# A nanobody against a cysteine-rich CPCC domain

A cysteine at the end of a Cys-Pro-Thr-Cys stretch is the most distinctive residue of the site studied here, which combines loops, strands and helix. The target is a bacterial cysteine-rich CPCC domain-containing protein, and the binder is a 125-residue nanobody. All structures and effects come from computation, and none has been tested by experiment.

Target sequence: MFSHHKKYPCPCCGLLTLDEKPPGTYDICPTCGWEDDPVQYRQPDFAGGANELSLNEARARFERLRHEADKAQ

Starting nanobody: DVQLVESGGGLVQPGGSLRLSCAASGRPVSSFVNGWFRQAPGKAREFVVAITSIGLTIDAVSLEGRFTISRDNAKNTVYLQINSLRPEDTAVYYCASSRIFRLGGGLVEGDVDYWGQGTLVTVSS

A model of the two together, with the target as the first chain:
Amino acid sequence: MFSHHKKYPCPCCGLLTLDEKPPGTYDICPTCGWEDDPVQYRQPDFAGGANELSLNEARARFERLRHEADKAQ
Amino acid sequence: DVQLVESGGGLVQPGGSLRLSCAASGRPVSSFVNGWFRQAPGKAREFVVAITSIGLTIDAVSLEGRFTISRDNAKNTVYLQINSLRPEDTAVYYCASSRIFRLGGGLVEGDVDYWGQGTLVTVSS
Repeated sequence: MFSHHKKYPCPCCGLLTLDEKPPGTYDICPTCGWEDDPVQYRQPDFAGGANELSLNEARARFERLRHEADKAQ
Repeated sequence: DVQLVESGGGLVQPGGSLRLSCAASGRPVSSFVNGWFRQAPGKAREFVVAITSIGLTIDAVSLEGRFTISRDNAKNTVYLQINSLRPEDTAVYYCASSRIFRLGGGLVEGDVDYWGQGTLVTVSS
């Protein structure tokens, strides 16, 4: 039996990890740890919601960490 | 079901280095966020460093980069390299495994699914 496994992009890392369509699911992305807070989605510089970092801060940190992981290869 | 076994603790001199190992069984280390916590006598257990399933690493800022995590997927083992050891690093070091990683803070103790039993590191002059 096929399960219904449509995945949606995480607002922070862009990977298809979420089971429901963001924003506003409050699901936590298993790859980058972003919790889908609709206020932080709509106000991407707002820190201190469900996530300590704002969405823009989280995106920037994820990209730095990914870049550093690539260089360590 | 995951089991974590730490090894490599011991007595070291200030300024020295030590490598701790965490042998995992049950599931591949690459399918979890793996990390290290430590607990000094009389203190709360604190986050040290983590590596995600895709190889991202985050360390506690207060540790000044002296702690490096790495992973050997073939041996299903996670390592902690501790450099420039100081007496304040004396603690029991715990390997931890979690499905959840937080960009703002690494691993949170309440999110950890599996703990090792710990290995003691003692730094003395």

Numbering runs sequentially along each chain and follows no antibody scheme. Mutations are always in the nanobody, and each variant is made from, and compared with, the current lead. The first lead is the starting design, which cannot be placed reliably on the target.

## 1. I54V + G55V + L103E

With I54V + G55V + L103E included, the nanobody is predicted to underperform the starting design. The variant shortens one side chain in CDR2, replaces the flexible glycine beside it with a branched residue, and swaps a CDR3 leucine for an acid. Neither design has a dependable binding mode, so contacts cannot explain the result.

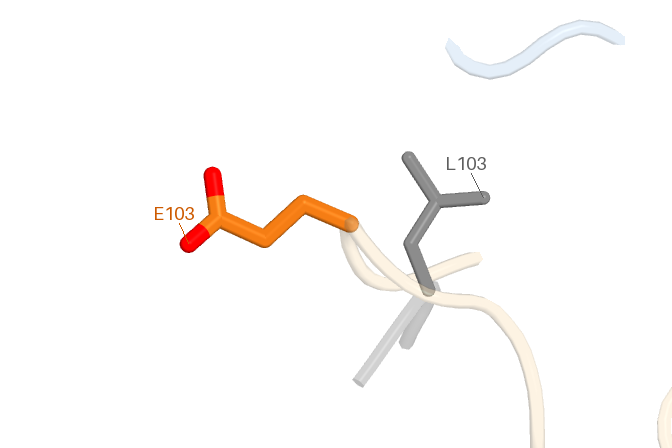
L103E, with the old binder laid onto the new pose and no target residue near enough to draw; in the close-ups, old side chains are gray, new ones orange and target residues blue. These views use one predicted model apiece and draw its polar contacts as dashes; the text goes by what most predictions agree on, which may be fewer bonds.

## 2. G104N

G104N raises a flag for a possible loss of predicted affinity. Asparagine gives CDR3 an amide that can donate and accept hydrogen bonds, at the cost of some of glycine's backbone freedom. The nanobody's placement stays uncertain, so no partner can be assigned to that amide.

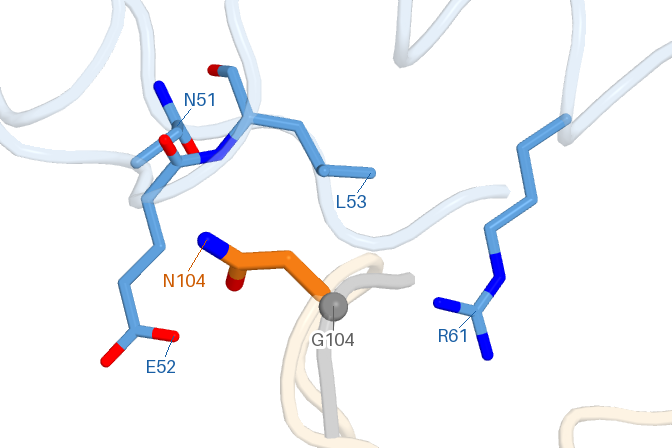
G104N, shown with target Asn51, Glu52, Leu53 and Arg61.

## 3. R102F

The computed outcome of R102F is a loss of binding to the target. A flexible, positively charged CDR3 side chain becomes a neutral aromatic ring. No settled interface emerges to show why.

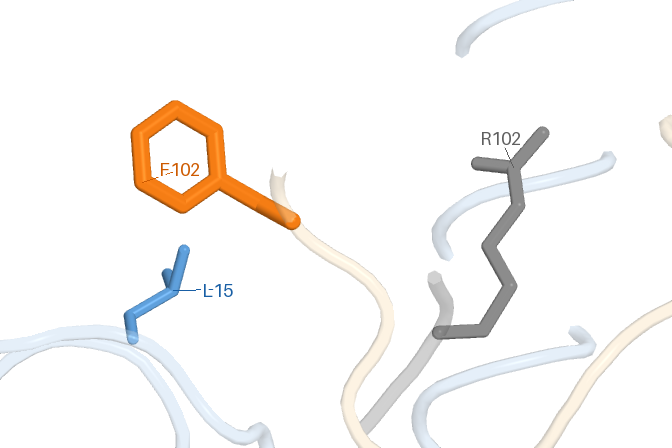
R102F near target Leu15, with the old binder laid onto the new pose.

## 4. L56Y + F101H + R102Y

As long as it carries L56Y + F101H + R102Y, the nanobody is expected to trail the current lead. Rings with polar groups enter both CDR2 and CDR3, and such groups generally need hydrogen-bond partners when buried. The pose remains unresolved, and no one mutation can be blamed.

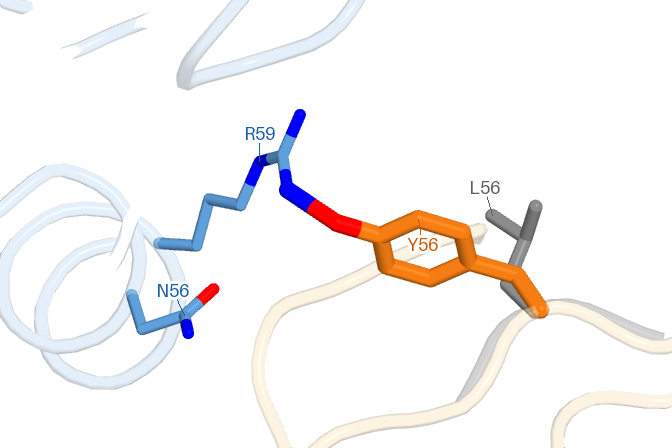
L56Y near target Asn56 and Arg59, with the old binder laid onto the new pose.

## 5. L103A

The flag on L103A is a possible drop in modelled affinity. Alanine trims this CDR3 leucine to a methyl group. Less nonpolar surface to bury is a plausible cause, though there are no trustworthy contacts to confirm it.

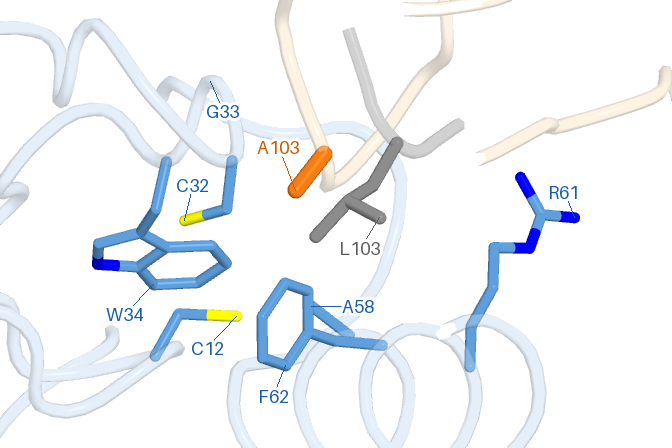
L103A, with target residues including Cys32, Ala58, Arg61 and Phe62.

## 6. F101Y

For F101Y, the predicted outcome is weaker binding. The CDR3 ring is kept and gains only a hydroxyl, making it longer and more polar. With both poses in doubt, the cause is unclear.

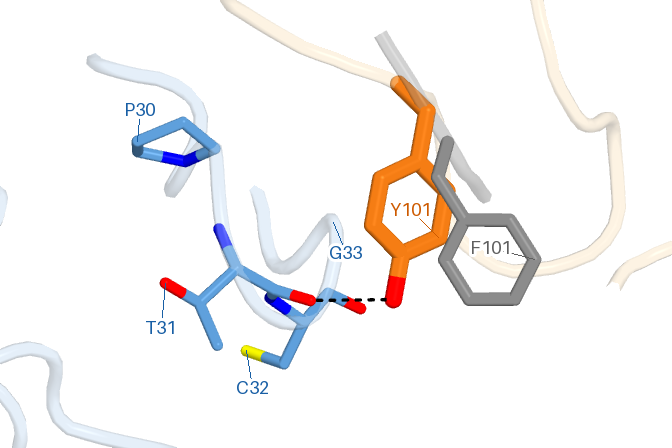
F101Y beside target Pro30, Thr31, Cys32 and Gly33.

## 7. L56W

With L56W in place, the nanobody is predicted to fall short of the current lead. Tryptophan offers CDR2 much more surface than leucine, but its rigid indole needs more room. The added bulk yields no convincing pose, and the starting design remains the lead.

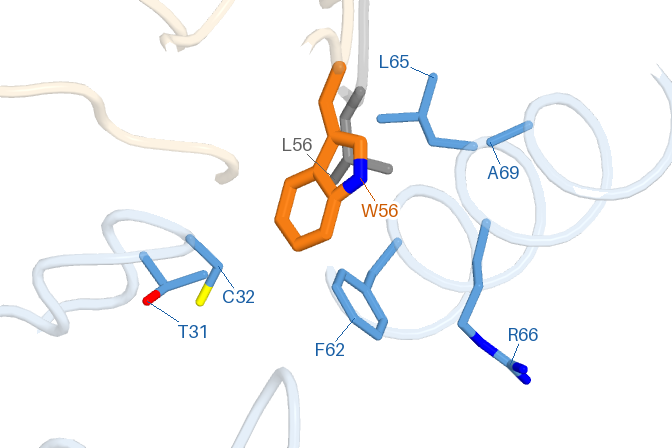
L56W, with target residues including Phe62, Leu65, Arg66 and Ala69.

## 8. T57I

T57I is flagged for a large gain in predicted affinity. The nanobody now has a credible pose, in which its Ile57, in CDR2, just grazes Leu65 on the target's helix. Isoleucine keeps threonine's branched shape while exchanging the hydroxyl for hydrocarbon, which suits a leucine neighbor.

So light a contact hardly explains so large an effect. One possibility is that Ile57 helps CDR2 adopt a shape that presents its other residues to the target. T57I is carried forward.

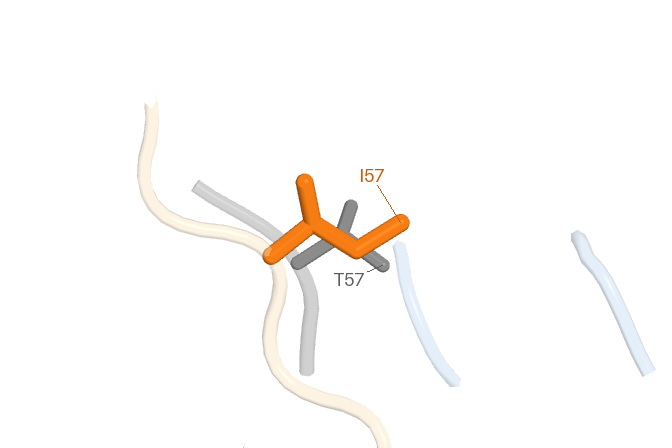
T57I, with no target residue close enough to be drawn.

## 9. F101L

The modelled outcome of F101L is a large loss of binding. In the current lead, the nanobody's Phe101 rests against target Thr31, Cys32 and Gly33. With leucine there, the complex no longer has a reliable pose.

Leucine is also hydrophobic, so shape is the likelier issue: a flat ring can lie along the backbone that a glycine leaves exposed. The earlier setback with tyrosine suggests that a ring alone is not enough either, although that comparison lacked a dependable pose.

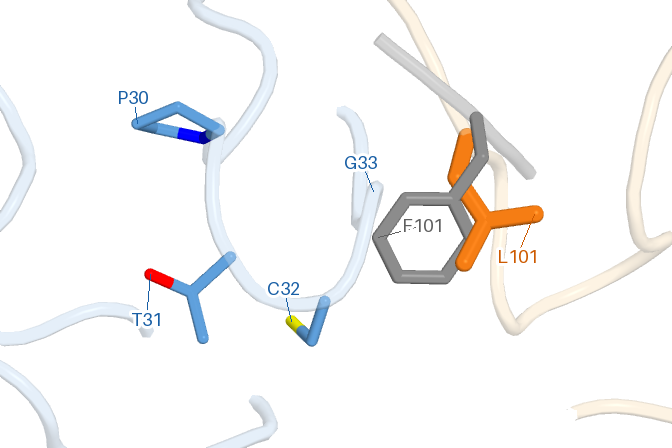
F101L beside target Pro30, Thr31, Cys32 and Gly33.

## 10. T52S + R99H + G104N

When T52S + R99H + G104N is included, the nanobody is predicted to outbind the current lead. In CDR3, Gly104 only skims target Leu53 and Arg61, whereas Asn104 sits against Leu53 and hydrogen-bonds to Glu52 and Arg61. An amide suits this pair, since it can donate to the acid and accept from the arginine. His99 brushes target Pro30, where Arg99 had no lasting contact. Position 52 of the nanobody, in CDR2, makes no consistent contact as threonine or serine.

The surrounding interface also shifts. The nanobody's Ile58 comes to rest on target Leu65, and Phe101 trades its packing against Cys32 and Gly33 for main-chain hydrogen bonds with Pro30 and Cys32. The nanobody's Arg102 loses a salt bridge to target Glu35. This variant alone cannot apportion the credit, and all three mutations pass into the new lead.

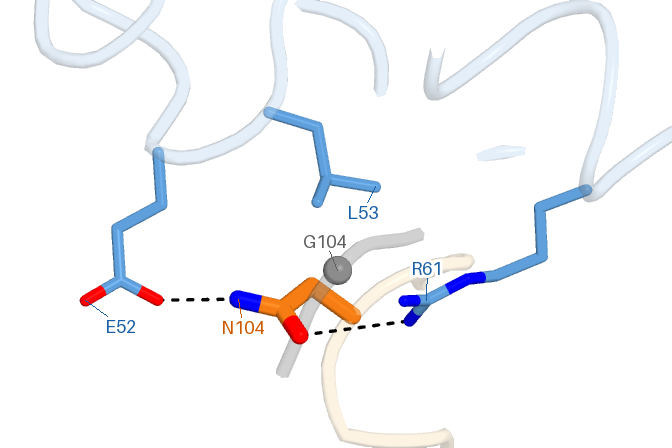
G104N, shown with target Glu52, Leu53 and Arg61.

## 11. N104G

N104G draws a flag for a possible loss of computed affinity. The hydrogen bonds to target Glu52 and Arg61 disappear, leaving only glancing contact with Leu53 and Arg61. This reversion isolates Asn104 as a contributor, and it stays in the lead. The same asparagine was unfavorable in variant 2, which suggests that it pays only when the rest of the nanobody holds it near its partners.

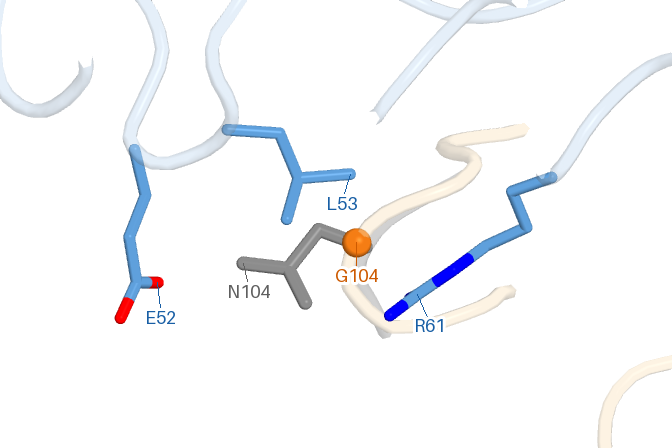
N104G, shown with target Glu52, Leu53 and Arg61.

## 12. L56F + I57L + L103Y

The predicted result of L56F + I57L + L103Y is far weaker binding. In the current lead, the nanobody's Leu56 lies against target Phe62, Leu65 and Arg66, and Ile57 lightly touches Leu65. Leu103 nestles among target Cys32, Ala58, Arg61 and Phe62, while its backbone hydrogen-bonds to the main chain of Cys32 and to Arg61.

The variant has no well-defined pose. Rings may crowd spaces that fit leucine, or moving the branch point at position 57 may undo the benefit of isoleucine. These possibilities cannot be separated here.

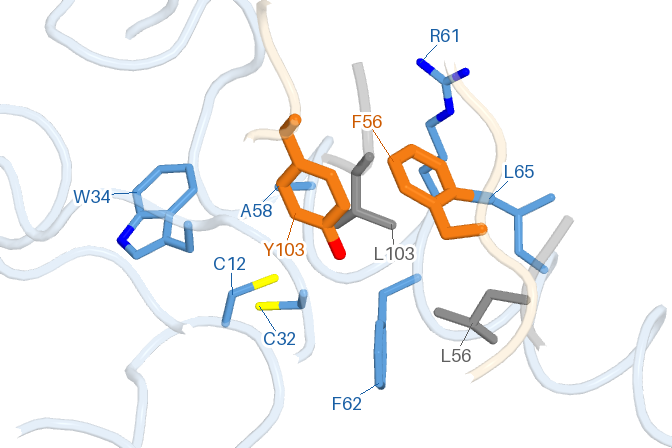
L103Y and L56F, with target residues including Cys32, Ala58, Arg61, Phe62 and Leu65.

## 13. F101L + L103F + N104Y

Carrying F101L + L103F + N104Y, the nanobody is expected to fall far behind the current lead. The mutations span the core of the CDR3 interface: Phe101 with its main-chain bonds to target Pro30, Cys32 and Gly33, Leu103 between Cys32 and the helix, and Asn104 with its bonds to Glu52 and Arg61.

No dependable pose survives. F101L was very costly by itself in an earlier lead and could be sufficient here, so this variant says little about either new ring.

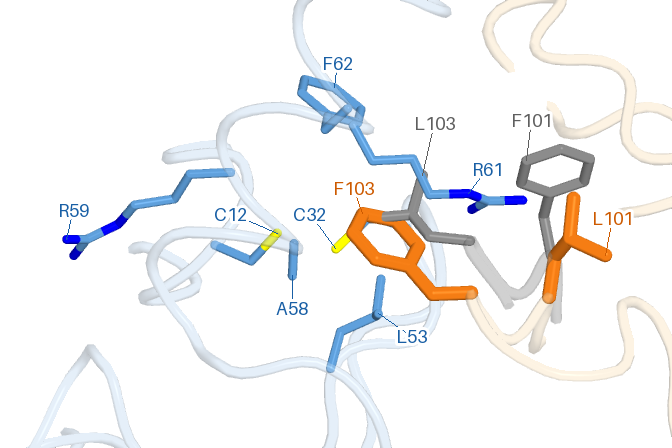
L103F and F101L, with target residues including Cys32, Ala58, Arg61 and Phe62.

## 14. L56Y + I58H + L103R

L56Y + I58H + L103R is flagged for a large drop in predicted affinity. The nanobody's Leu56 and Ile58 both cover target Leu65 in the current lead, and Leu103 occupies a largely nonpolar niche beside Arg61. After the mutations, the placement becomes uncertain.

All three replacements add polarity where the lead uses hydrocarbon, and Arg103 would bring a positive charge close to the target's own arginine. Burial of polar groups and charge repulsion are plausible causes, but neither is isolated.

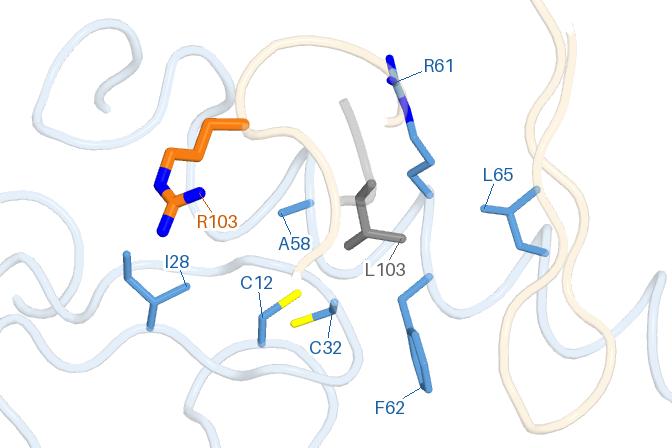
L103R laid onto the earlier design's pose, with target residues including Cys32, Ala58, Arg61 and Phe62.

## 15. G55N + R102F + V108R

The computed outcome of G55N + R102F + V108R is a gain in binding to the target. The nanobody's Arg102, already without its salt bridge, only grazes target Ile28, Cys32 and Gly33, whereas Phe102 lies against Gly33. In CDR2, Asn55 touches target Ala69 as faintly as glycine did. Position 108, in CDR3, has no persistent contact before or after.

A ring against glycine is the most visible change and a reasonable source of the gain. However, R102F alone was unfavorable in the starting design, so any benefit probably depends on context, and the other mutations may contribute. All three are carried forward.

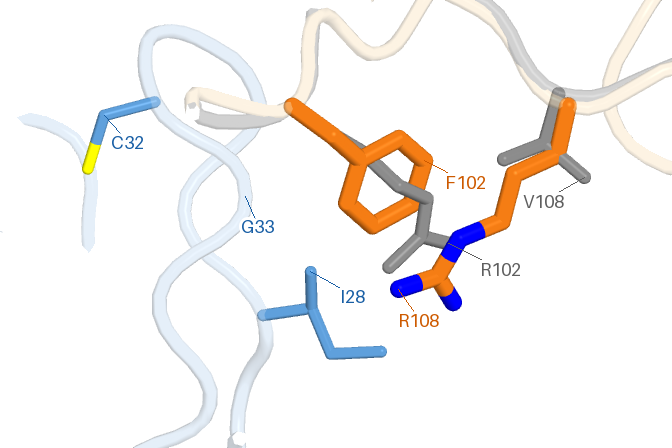
R102F and V108R, shown with target Ile28, Cys32 and Gly33.

## 16. N104G

With N104G, the nanobody is predicted to underperform the current lead. The hydrogen bonds to target Glu52 and Arg61 are again lost, and close packing on Leu53 fades to a light touch. The preference for asparagine thus holds in this background too.

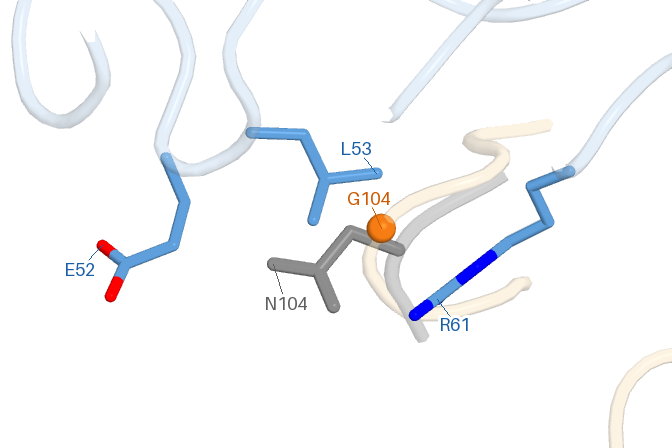
N104G, shown with target Glu52, Leu53 and Arg61.

## 17. H99R + F102R + N104G

The flag on H99R + F102R + N104G is a possible loss of modelled affinity. These reversions restore the starting residues at three CDR3 positions. Arg99 brushes target Pro30 much as histidine did, Arg102 makes only passing contact with Ile28, Cys32 and Gly33, and Gly104 keeps just a faint contact with Arg61. Nearby, the nanobody's Leu103 gains packing against Arg61, while Ile100 loses its hold on Pro30.

Because N104G is unfavorable by itself, the result does not establish the separate worth of His99 or Phe102.

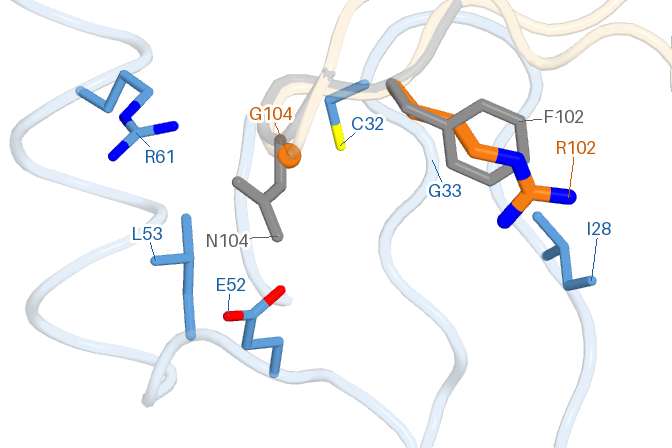
N104G and F102R, shown with target Ile28, Cys32, Gly33, Glu52, Leu53 and Arg61.

## What this target wants from a binder

The best design overall is variant 15, which differs from the start by T52S + G55N + T57I + R99H + R102F + G104N + V108R. Its interface is modelled with confidence, and it is predicted to bind far better than the starting design.

Final nanobody: DVQLVESGGGLVQPGGSLRLSCAASGRPVSSFVNGWFRQAPGKAREFVVAISSINLIIDAVSLEGRFTISRDNAKNTVYLQINSLRPEDTAVYYCASSHIFFLNGGLREGDVDYWGQGTLVTVSS

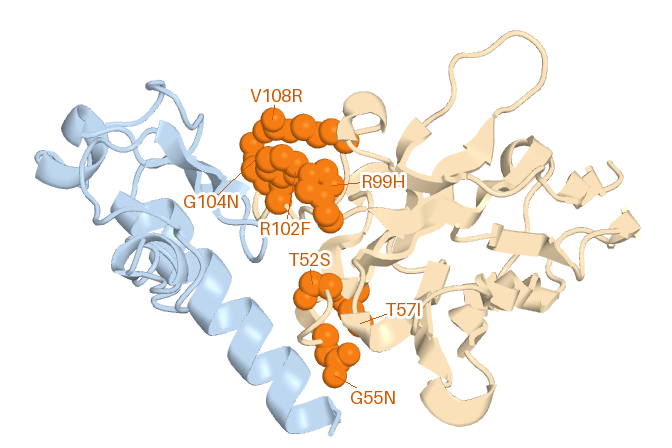
The final complex, with the target in pale blue, the binder in pale orange and side chains that differ from the start as orange spheres.

The predictions favor an aliphatic CDR2 facing the target's helix. The nanobody's Ile54 meets Thr31 and Phe62, Leu56 covers Phe62, Leu65 and Arg66, and Ile58 adds to the cover on Leu65. Isoleucine at position 57 gives the largest gain traceable to one mutation, despite little direct contact.

In CDR3, they favor a backbone that hydrogen-bonds to the target's main chain around Cys32, through Phe101 and Leu103. Position 101 does best as phenylalanine, and position 103 as a leucine fitted against target Cys32, Ala58 and Phe62. Ile100 against Pro30 and Phe102 against Gly33 extend the nonpolar surface, though neither is shown to help on its own. Once the pose is established, position 104 calls for an amide that bridges target Glu52 and Arg61.

The predictions argue against replacing Phe101 with leucine or stripping the side chain from Asn104. They also discourage rings at position 56 and smaller, aromatic or charged residues at position 103, although that evidence comes from combined mutations or uncertain poses.